The target is 3-hydroxyacyl-ACP dehydratase from Shewanella.

Target sequence: MTVNKLPRVISAQIQDNTAIVELFVGEDIEYFKGHFDGHPLLPGVVQLDWVLHFFKAHLINDFQFKGCDVIKYQQPILPNMQVTLTMVWKSERSKLEFKYSSASGNHASGKIKVLPHEL

Starting minibinder sequence: DEEEEEEEEPFFWFLFGSGKGYPFVFPIGSEEDVYYLIRRLRKKWKKGKISKEYFEHIIEVLRRLLEYMESN

Predicted structure:
Amino acid sequence: MTVNKLPRVISAQIQDNTAIVELFVGEDIEYFKGHFDGHPLLPGVVQLDWVLHFFKAHLINDFQFKGCDVIKYQQPILPNMQVTLTMVWKSERSKLEFKYSSASGNHASGKIKVLPHEL
Amino acid sequence: DEEEEEEEEPFFWFLFGSGKGYPFVFPIGSEEDVYYLIRRLRKKWKKGKISKEYFEHIIEVLRRLLEYMESN
């Protein structure tokens, strides 16, 4: 049995400092299991981890994560949802801005402090 | 009192995908915040609220976050 810890990437579009990644969050993702709650949701820490993963993959591949001022979690990401992760790298402020959205609206957004290693 | 506030605290909703806390906000300012989250996660596992598998998966995520926080 394959263990899944990442969503399936439907598409990715990168222009300048913006990455727009279309994701399918399959119900067999490991973070939905092992809860004794009857209605599993994607944990907020996993949503942050995925942002850093895709930032590394598409924008800046070597960086130090310095923290986040605030991440707003508006509504849960549920199994089998298609969501869009939009990331904007603001190099002048050393900030990665991100948003998860879907047909049902905004799911999460925030500003992450990151410092690229080496110029 | 503190135990009740823990279940109403953003770190609880951040670590555990339960729907009761939405919407919420969560900051991380330092490695100490991540170590705190690890301790809270271990507490829930010891109380039988999450499986060993879930605990290990989220610990892996928290350790990766610490790795990202390390200066080279």
């Amino acid at each position: 049995m394959t263990v899944n810890k990442l969503p399936r990437v439907i598409s990715a579009q990168i222009q300048d400092n913006t990455a727009i990644v279309e994701l399918f969050v399959g119900e067999d993702i490991e973070y939905f299991k092992g809860h004794f709650d009857g209605h599993p949701l994607l944990p907020g820490v996993v949503q942050l981890d995925w942002v850093l993963h895709f930032f590394k993959a598409h924008l800046i591949n070597d960086f130090q994560f310095k923290g986040c001022d605030v991440i707003k979690y508006q509504q849960p990401i549920l199994p089998n949802m298609q969501v869009t992760l939009t990331m904007v790298w603001k190099s002048e402020r050393s900030k990665l801005e991100f948003k998860y959205s879907s047909a049902s609206g905004n799911h999460a957004s925030g500003k992450i402090k990151v410092l690229p290693h080496e110029l | 009192d503190e135990e009740e506030e823990e279940e109403e605290e953003p770190f609880f909703w951040f670590l555990f995908g339960s729907g009761k806390g939405y919407p919420f906000v969560f900051p991380i300012g330092s490695e100490e915040d991540v170590y705190y989250l690890i301790r809270r996660l271990r507490k829930k596992w010891k109380k039988g609220k999450i499986s060993k598998e879930y605990f290990e998966h989220i610990i892996e995520v928290l350790r990766r976050l610490l790795e990202y926080m390390e200066s080279n």

Every structure and every change in binding described here is a computed prediction, not a measurement.

The first step makes E53->R and R64->F in the binder's third helix, and this variant greatly reduces predicted binding relative to the start. Binder E53 sits near the like-charged target E30, while binder R64 forms a salt bridge with target D49. The variant cannot be placed reliably on the target, so losing that bridge is only a plausible cause. The start remains the running best.

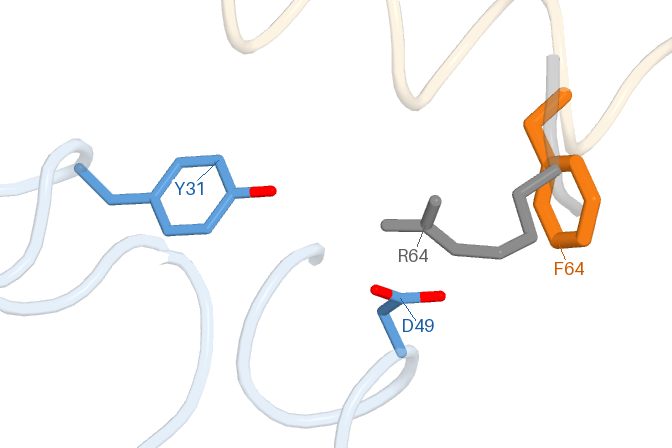
R64->F near target Y31 and D49, with the old side chain in gray, the new one in orange and target residues in blue. Throughout, dashed lines are the polar contacts of just the one model drawn; the text follows the consensus of the predictions, so the two can differ.

The predicted effect of V25->E, P27->R and H57->N on binding is favorable. On the binder's strand, E25 lies against target V70 and K72 as valine did, and R27 adds a salt bridge to proline's contact with target D69. In the third helix, N57 keeps target Y31 but lets go of K5 and E30. The new charge pair may explain the gain, though no substitution is tested alone. All three enter the running best.

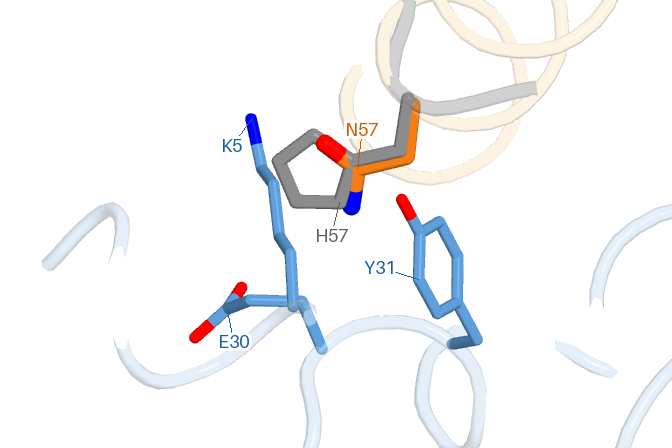
H57->N beside target K5, E30 and Y31.

The variant with E7->Q and E25->D, modelled with the target, seems to bind about as well as the running best. Binder loop position 7 has no lasting contact either way. The shorter D25 stays against target V70 and trades packing for a salt bridge at target K72, apparently an even exchange. Neither substitution is kept.

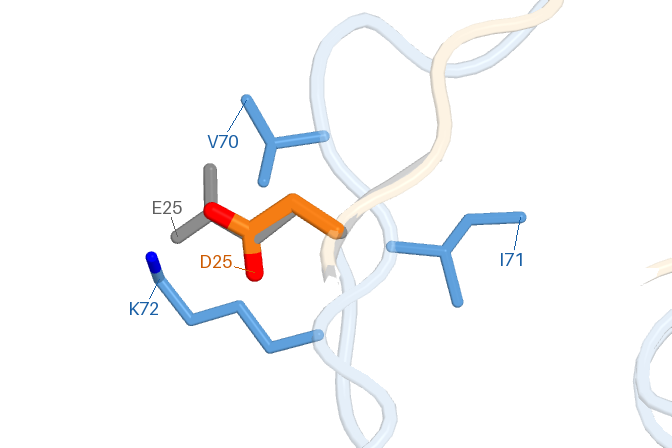
E25->D with target V70, I71 and K72.

F16->L and E53->K, when placed in the running best, leave predicted binding about where it was. Binder K53 gains a salt bridge with target E30, while the backbone hydrogen bond from loop residue 16 to target H35 fades to a glancing contact. These changes may cancel, or both may matter little. The running best stands.

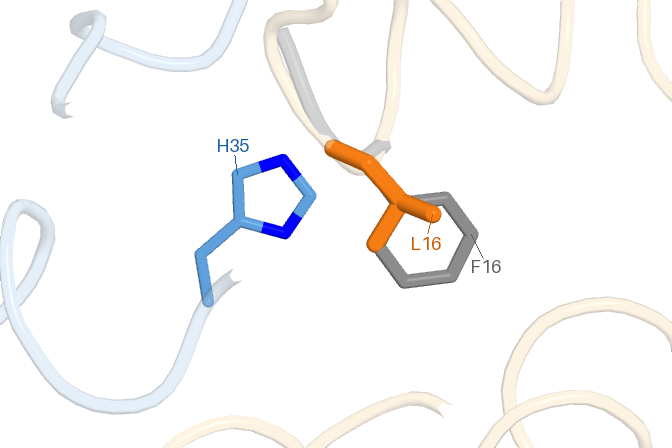
F16->L next to target H35.

With I28->S, Y54->H and R64->E introduced, predicted affinity falls. Binder S28 retains the backbone bond to target C68, but H54 reaches only target H35, where tyrosine also covered G34 and P43. Binder E64 puts a negative charge near target D49 in place of a salt bridge. Repulsion there is a likely contributor, consistent with the first step. The set is dropped.

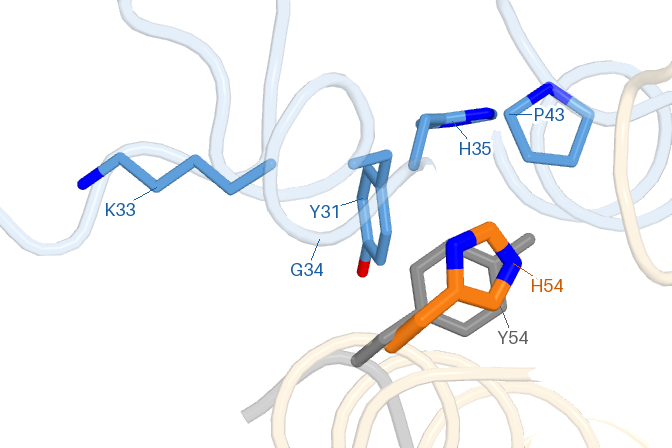
Y54->H among target Y31, G34, H35 and P43.

What F12->Y, E53->K and Y68->L do to predicted binding is essentially nothing. In the binder's first helix, residue 12 leaves target F36 and only grazes D37. Binder K53 again pairs with target E30. Late in the third helix, L68 keeps the backbone bond to target F65 and the contact with F63, exchanging target L52 for packing against F65. Leucine appears tolerable on this nonpolar patch, but nothing is carried forward.

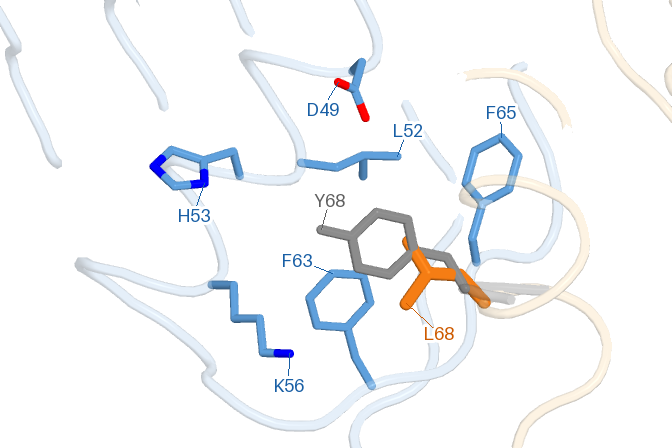
Y68->L near target L52, F63 and F65.

The computed effect of F24->N, F26->W and E53->R on binding is detrimental. Both strand positions keep their backbone bonds, but binder N24 lacks the ring that rested on target Y73. Binder W26 reaches target V45, L48, I71 and Y73, and R53 pairs with target E30. These additions may not repay the lost ring, or tryptophan may be too bulky here. The running best is unchanged.

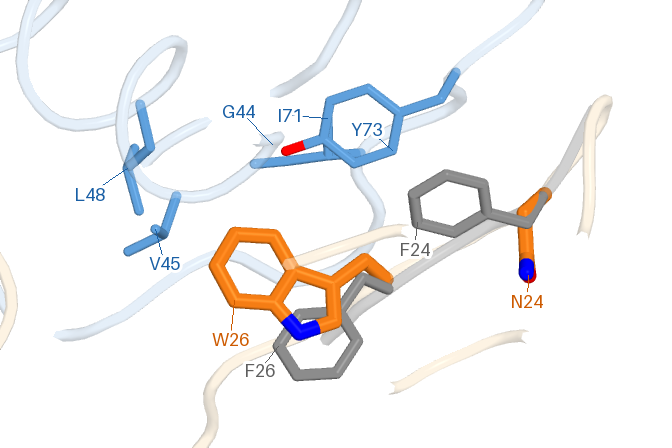
F26->W and F24->N with target V45, L48, I71 and Y73.

Modelled in the complex, the variant with F14->Y, P23->L and E60->N is seemingly a weaker binder and is set aside. Binder F14 makes backbone bonds to target G44 and V45 and nestles against both and Y73, whereas Y14 hardly reaches G44, suggesting little room for a hydroxyl. Binder N60 loses the salt bridge to target K5. Although L23 adds contact with target K72, its neighbor Y22 comes off target Y73, Q75 and P76.

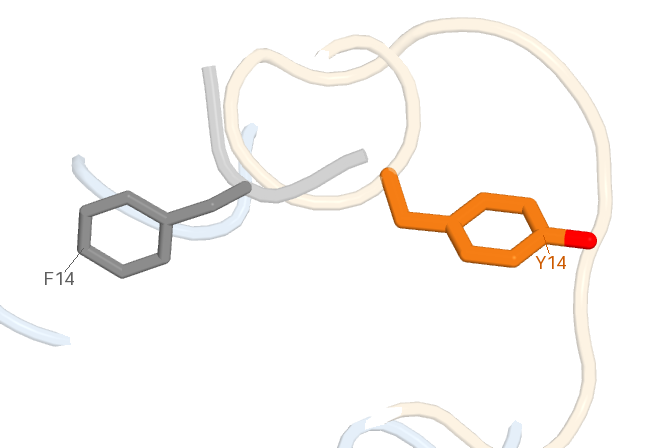
F14->Y, with the old binder laid onto the new pose and no target residue near enough to draw.

P23->S and I28->N, placed in the running best, shift predicted binding sharply for the worse and are discarded. Binder N28 loses the backbone bond to target C68, S23 leaves target Q74, and binder Y22 again parts from target Y73, Q75 and P76. Both ends of the strand seem to loosen, perhaps because proline stiffens the approach and isoleucine favors an extended backbone.

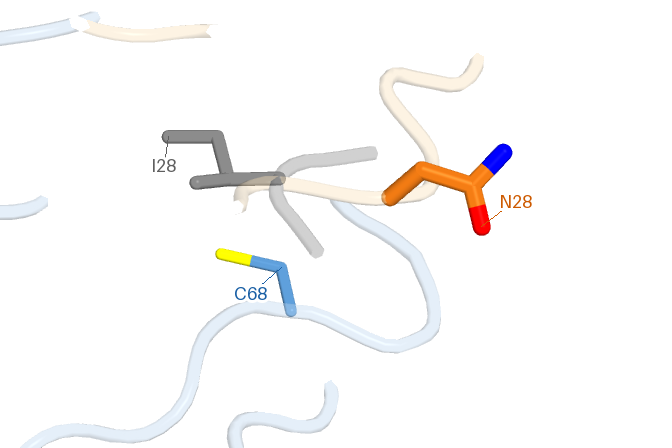
I28->N near target C68, with the old binder laid onto the new pose.

With F16->Y and Y54->V introduced, predicted affinity holds steady. Binder Y16 only brushes target H35 and P43, without the earlier backbone bond to H35. Binder V54 gives up target P43 but still covers G34 and H35, so a large ring may be dispensable against this target loop. Neither is kept.

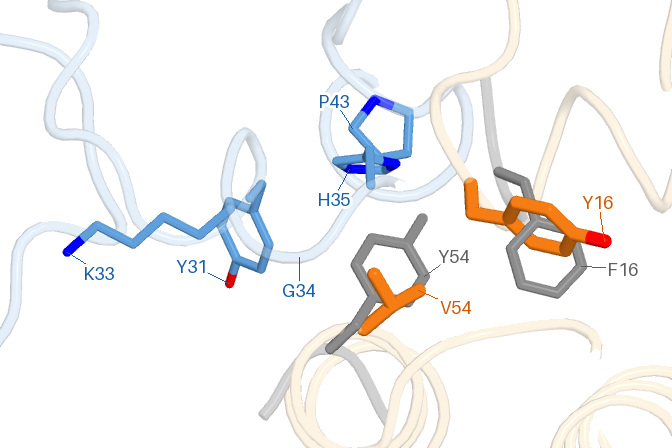
Y54->V and F16->Y around target G34, H35 and P43.

The variant with L15->A, S18->A and V61->L reduces predicted binding relative to the running best and is dropped. Binder positions 15 and 18 touch the target only lightly before and after. L61 adds target V46 to valine's contacts with Y31, V45 and D49, while binder I58 loses target Y31. Leucine may crowd the helix, but the contacts do not settle the cause.

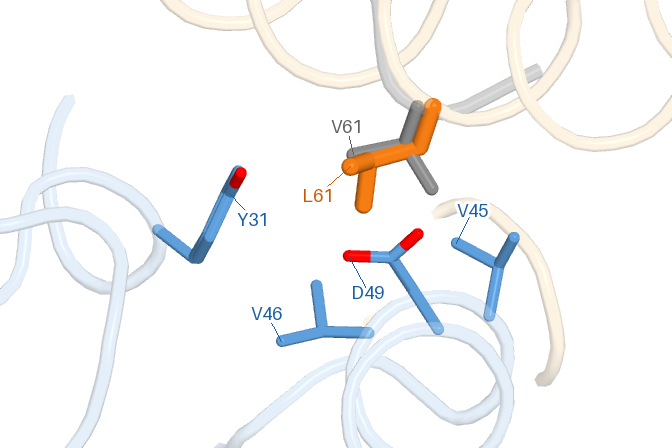
V61->L against target Y31, V45, V46 and D49.

The effect of G17->F and F24->Y on modelled binding is neutral. In the binder's loop, F17 spreads over target Y31, F32, H35, H39, P40, L41 and P43 and gains a backbone hydrogen bond to H35. Binder Y24 holds target Y73 just as phenylalanine did. The contacts do not explain why so much added packing brings no gain, and the running best stays.

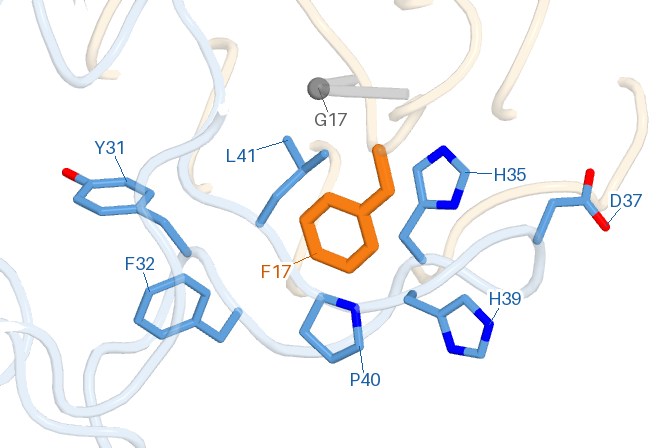
G17->F among target Y31, F32, H35, H39, P40 and L41.

The variant with G17->N and F26->V, modelled with the target, is seemingly a stronger binder and becomes the running best. Binder N17 and L15 both gain backbone hydrogen bonds to target H35, L15 settles against target V45, and S18 meets target F36. Binder V26 keeps its backbone bond to target I71 and now touches Y73, though P23 leaves target Q74. A better-seated loop and valine's preference for strands could each contribute.

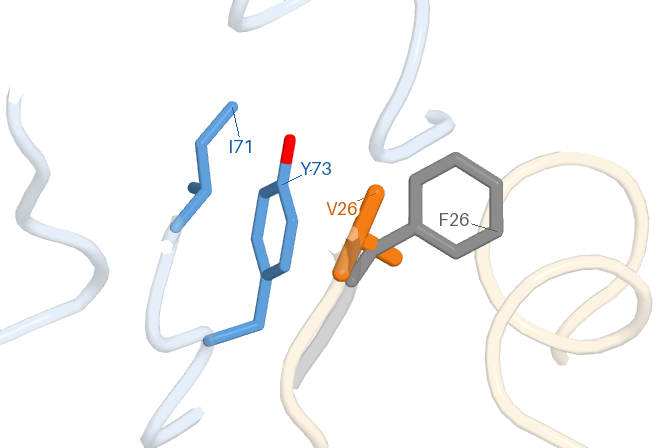
F26->V beside target I71 and Y73.

F16->M and M69->L, when placed in this new running best, shift predicted binding very unfavorably. Binder F16 rests on target F36, which M16 merely skims, while L69 keeps methionine's contacts with target Q64 and F65. The binder also moves: its F11 and F12 engage target C68, and its F14 loses the backbone bonds to target G44 and V45. That displacement probably accounts for the loss, though its trigger is unclear. Neither substitution is retained.

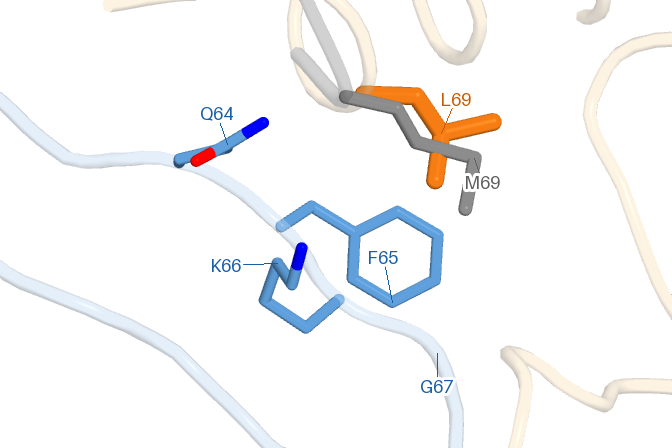
M69->L with target Q64, F65, K66 and G67.

With I28->N and R63->E introduced, expected affinity falls, and the pair is dropped. Binder N28 makes backbone bonds to target C68 and D69 but loses isoleucine's packing against G67 and C68. Binder position 63 has no stable target contact in either form. This points toward a nonpolar preference at 28, although the charge reversal could act indirectly.

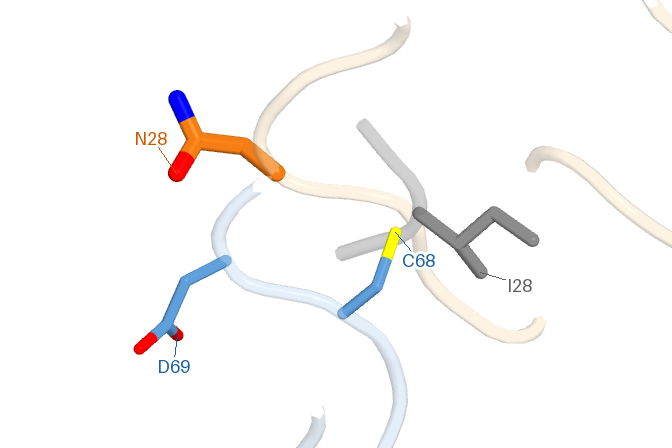
I28->N near target C68 and D69, with the old binder laid onto the new pose.

What L15->M and L62->A do to predicted binding is reduce it. Binder M15 lacks leucine's backbone bond to target H35 and only grazes V45. Binder A62 loses a faint contact with target V45, and nearby binder L65 comes away from target F65. Both leucines may help seat their helices, and both stay.

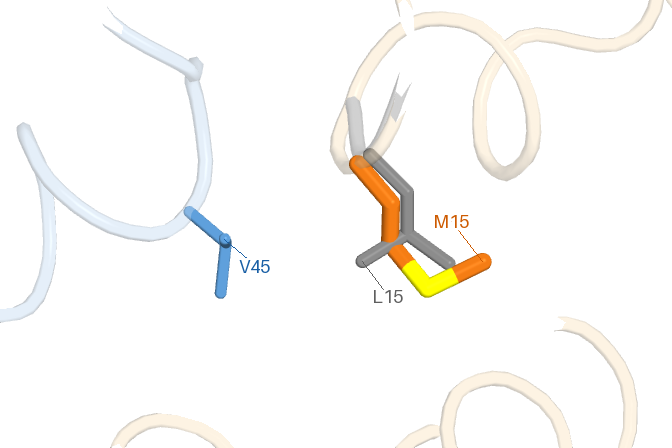
L15->M next to target V45.

The predicted effect of F14->L, Y22->I and S71->F on binding is detrimental. Binder L14 preserves phenylalanine's contacts, and F71, near the chain's end, meets target H117. Binder I22 keeps just a trace of contact with target Y73, where tyrosine spanned L41 and Y73 through P76. Losing that broad ring is the likeliest cause, though it is not isolated. None is kept.

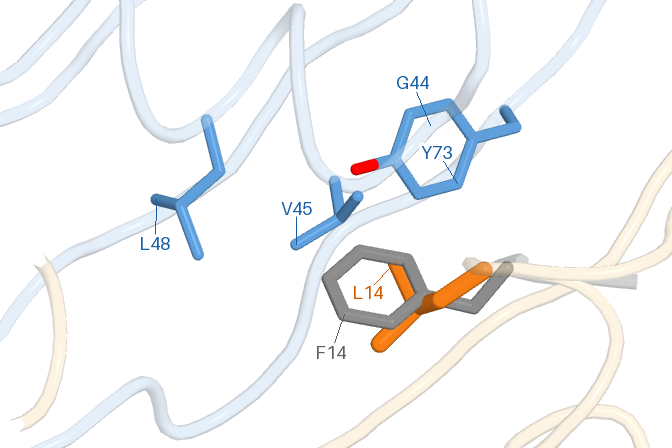
F14->L with target G44, V45, L48 and Y73.

The best design overall carries G17->N, V25->E, F26->V, P27->R and H57->N. It is predicted to bind better than the start, with a confidently modelled interface.

Final sequence: DEEEEEEEEPFFWFLFNSGKGYPFEVRIGSEEDVYYLIRRLRKKWKKGKISKEYFENIIEVLRRLLEYMESN

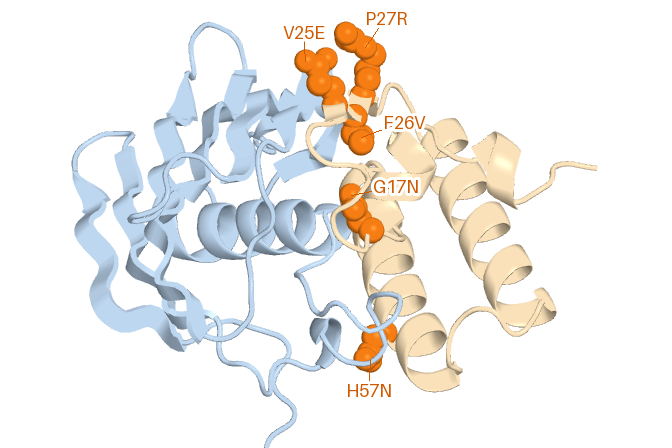
The final complex, with the target in pale blue, the binder in pale orange and side chains that differ from the start as orange spheres.

The predictions favor a binder strand whose positions 24, 26 and 28 pair through the backbone with target Y73, I71 and C68. They suggest an aromatic ring at 24, a compact valine at 26 and isoleucine at 28, with an acid at 25 facing target K72 and arginine at 27 facing target D69. Before the strand, they favor binder F14 and L15 around target G44 and V45, F16 and N17 at target F36 and H35, and the ring of Y22 across target Y73 to P76. On the third helix, they favor hydrophobic side chains at 58, 61, 65 and 68 over target V45, L48, L52 and F65, alongside salt bridges from binder E60 to target K5 and binder R64 to target D49.

The disfavored variants, all combinations, suggest avoiding the loss of binder R64, a hydroxyl on the ring at 14, replacement of L15 or Y22, and small polar residues at 24 or 28. Extra contacts, such as a large ring at 17 or a salt bridge to target E30, bring no predicted gain in the combinations tried.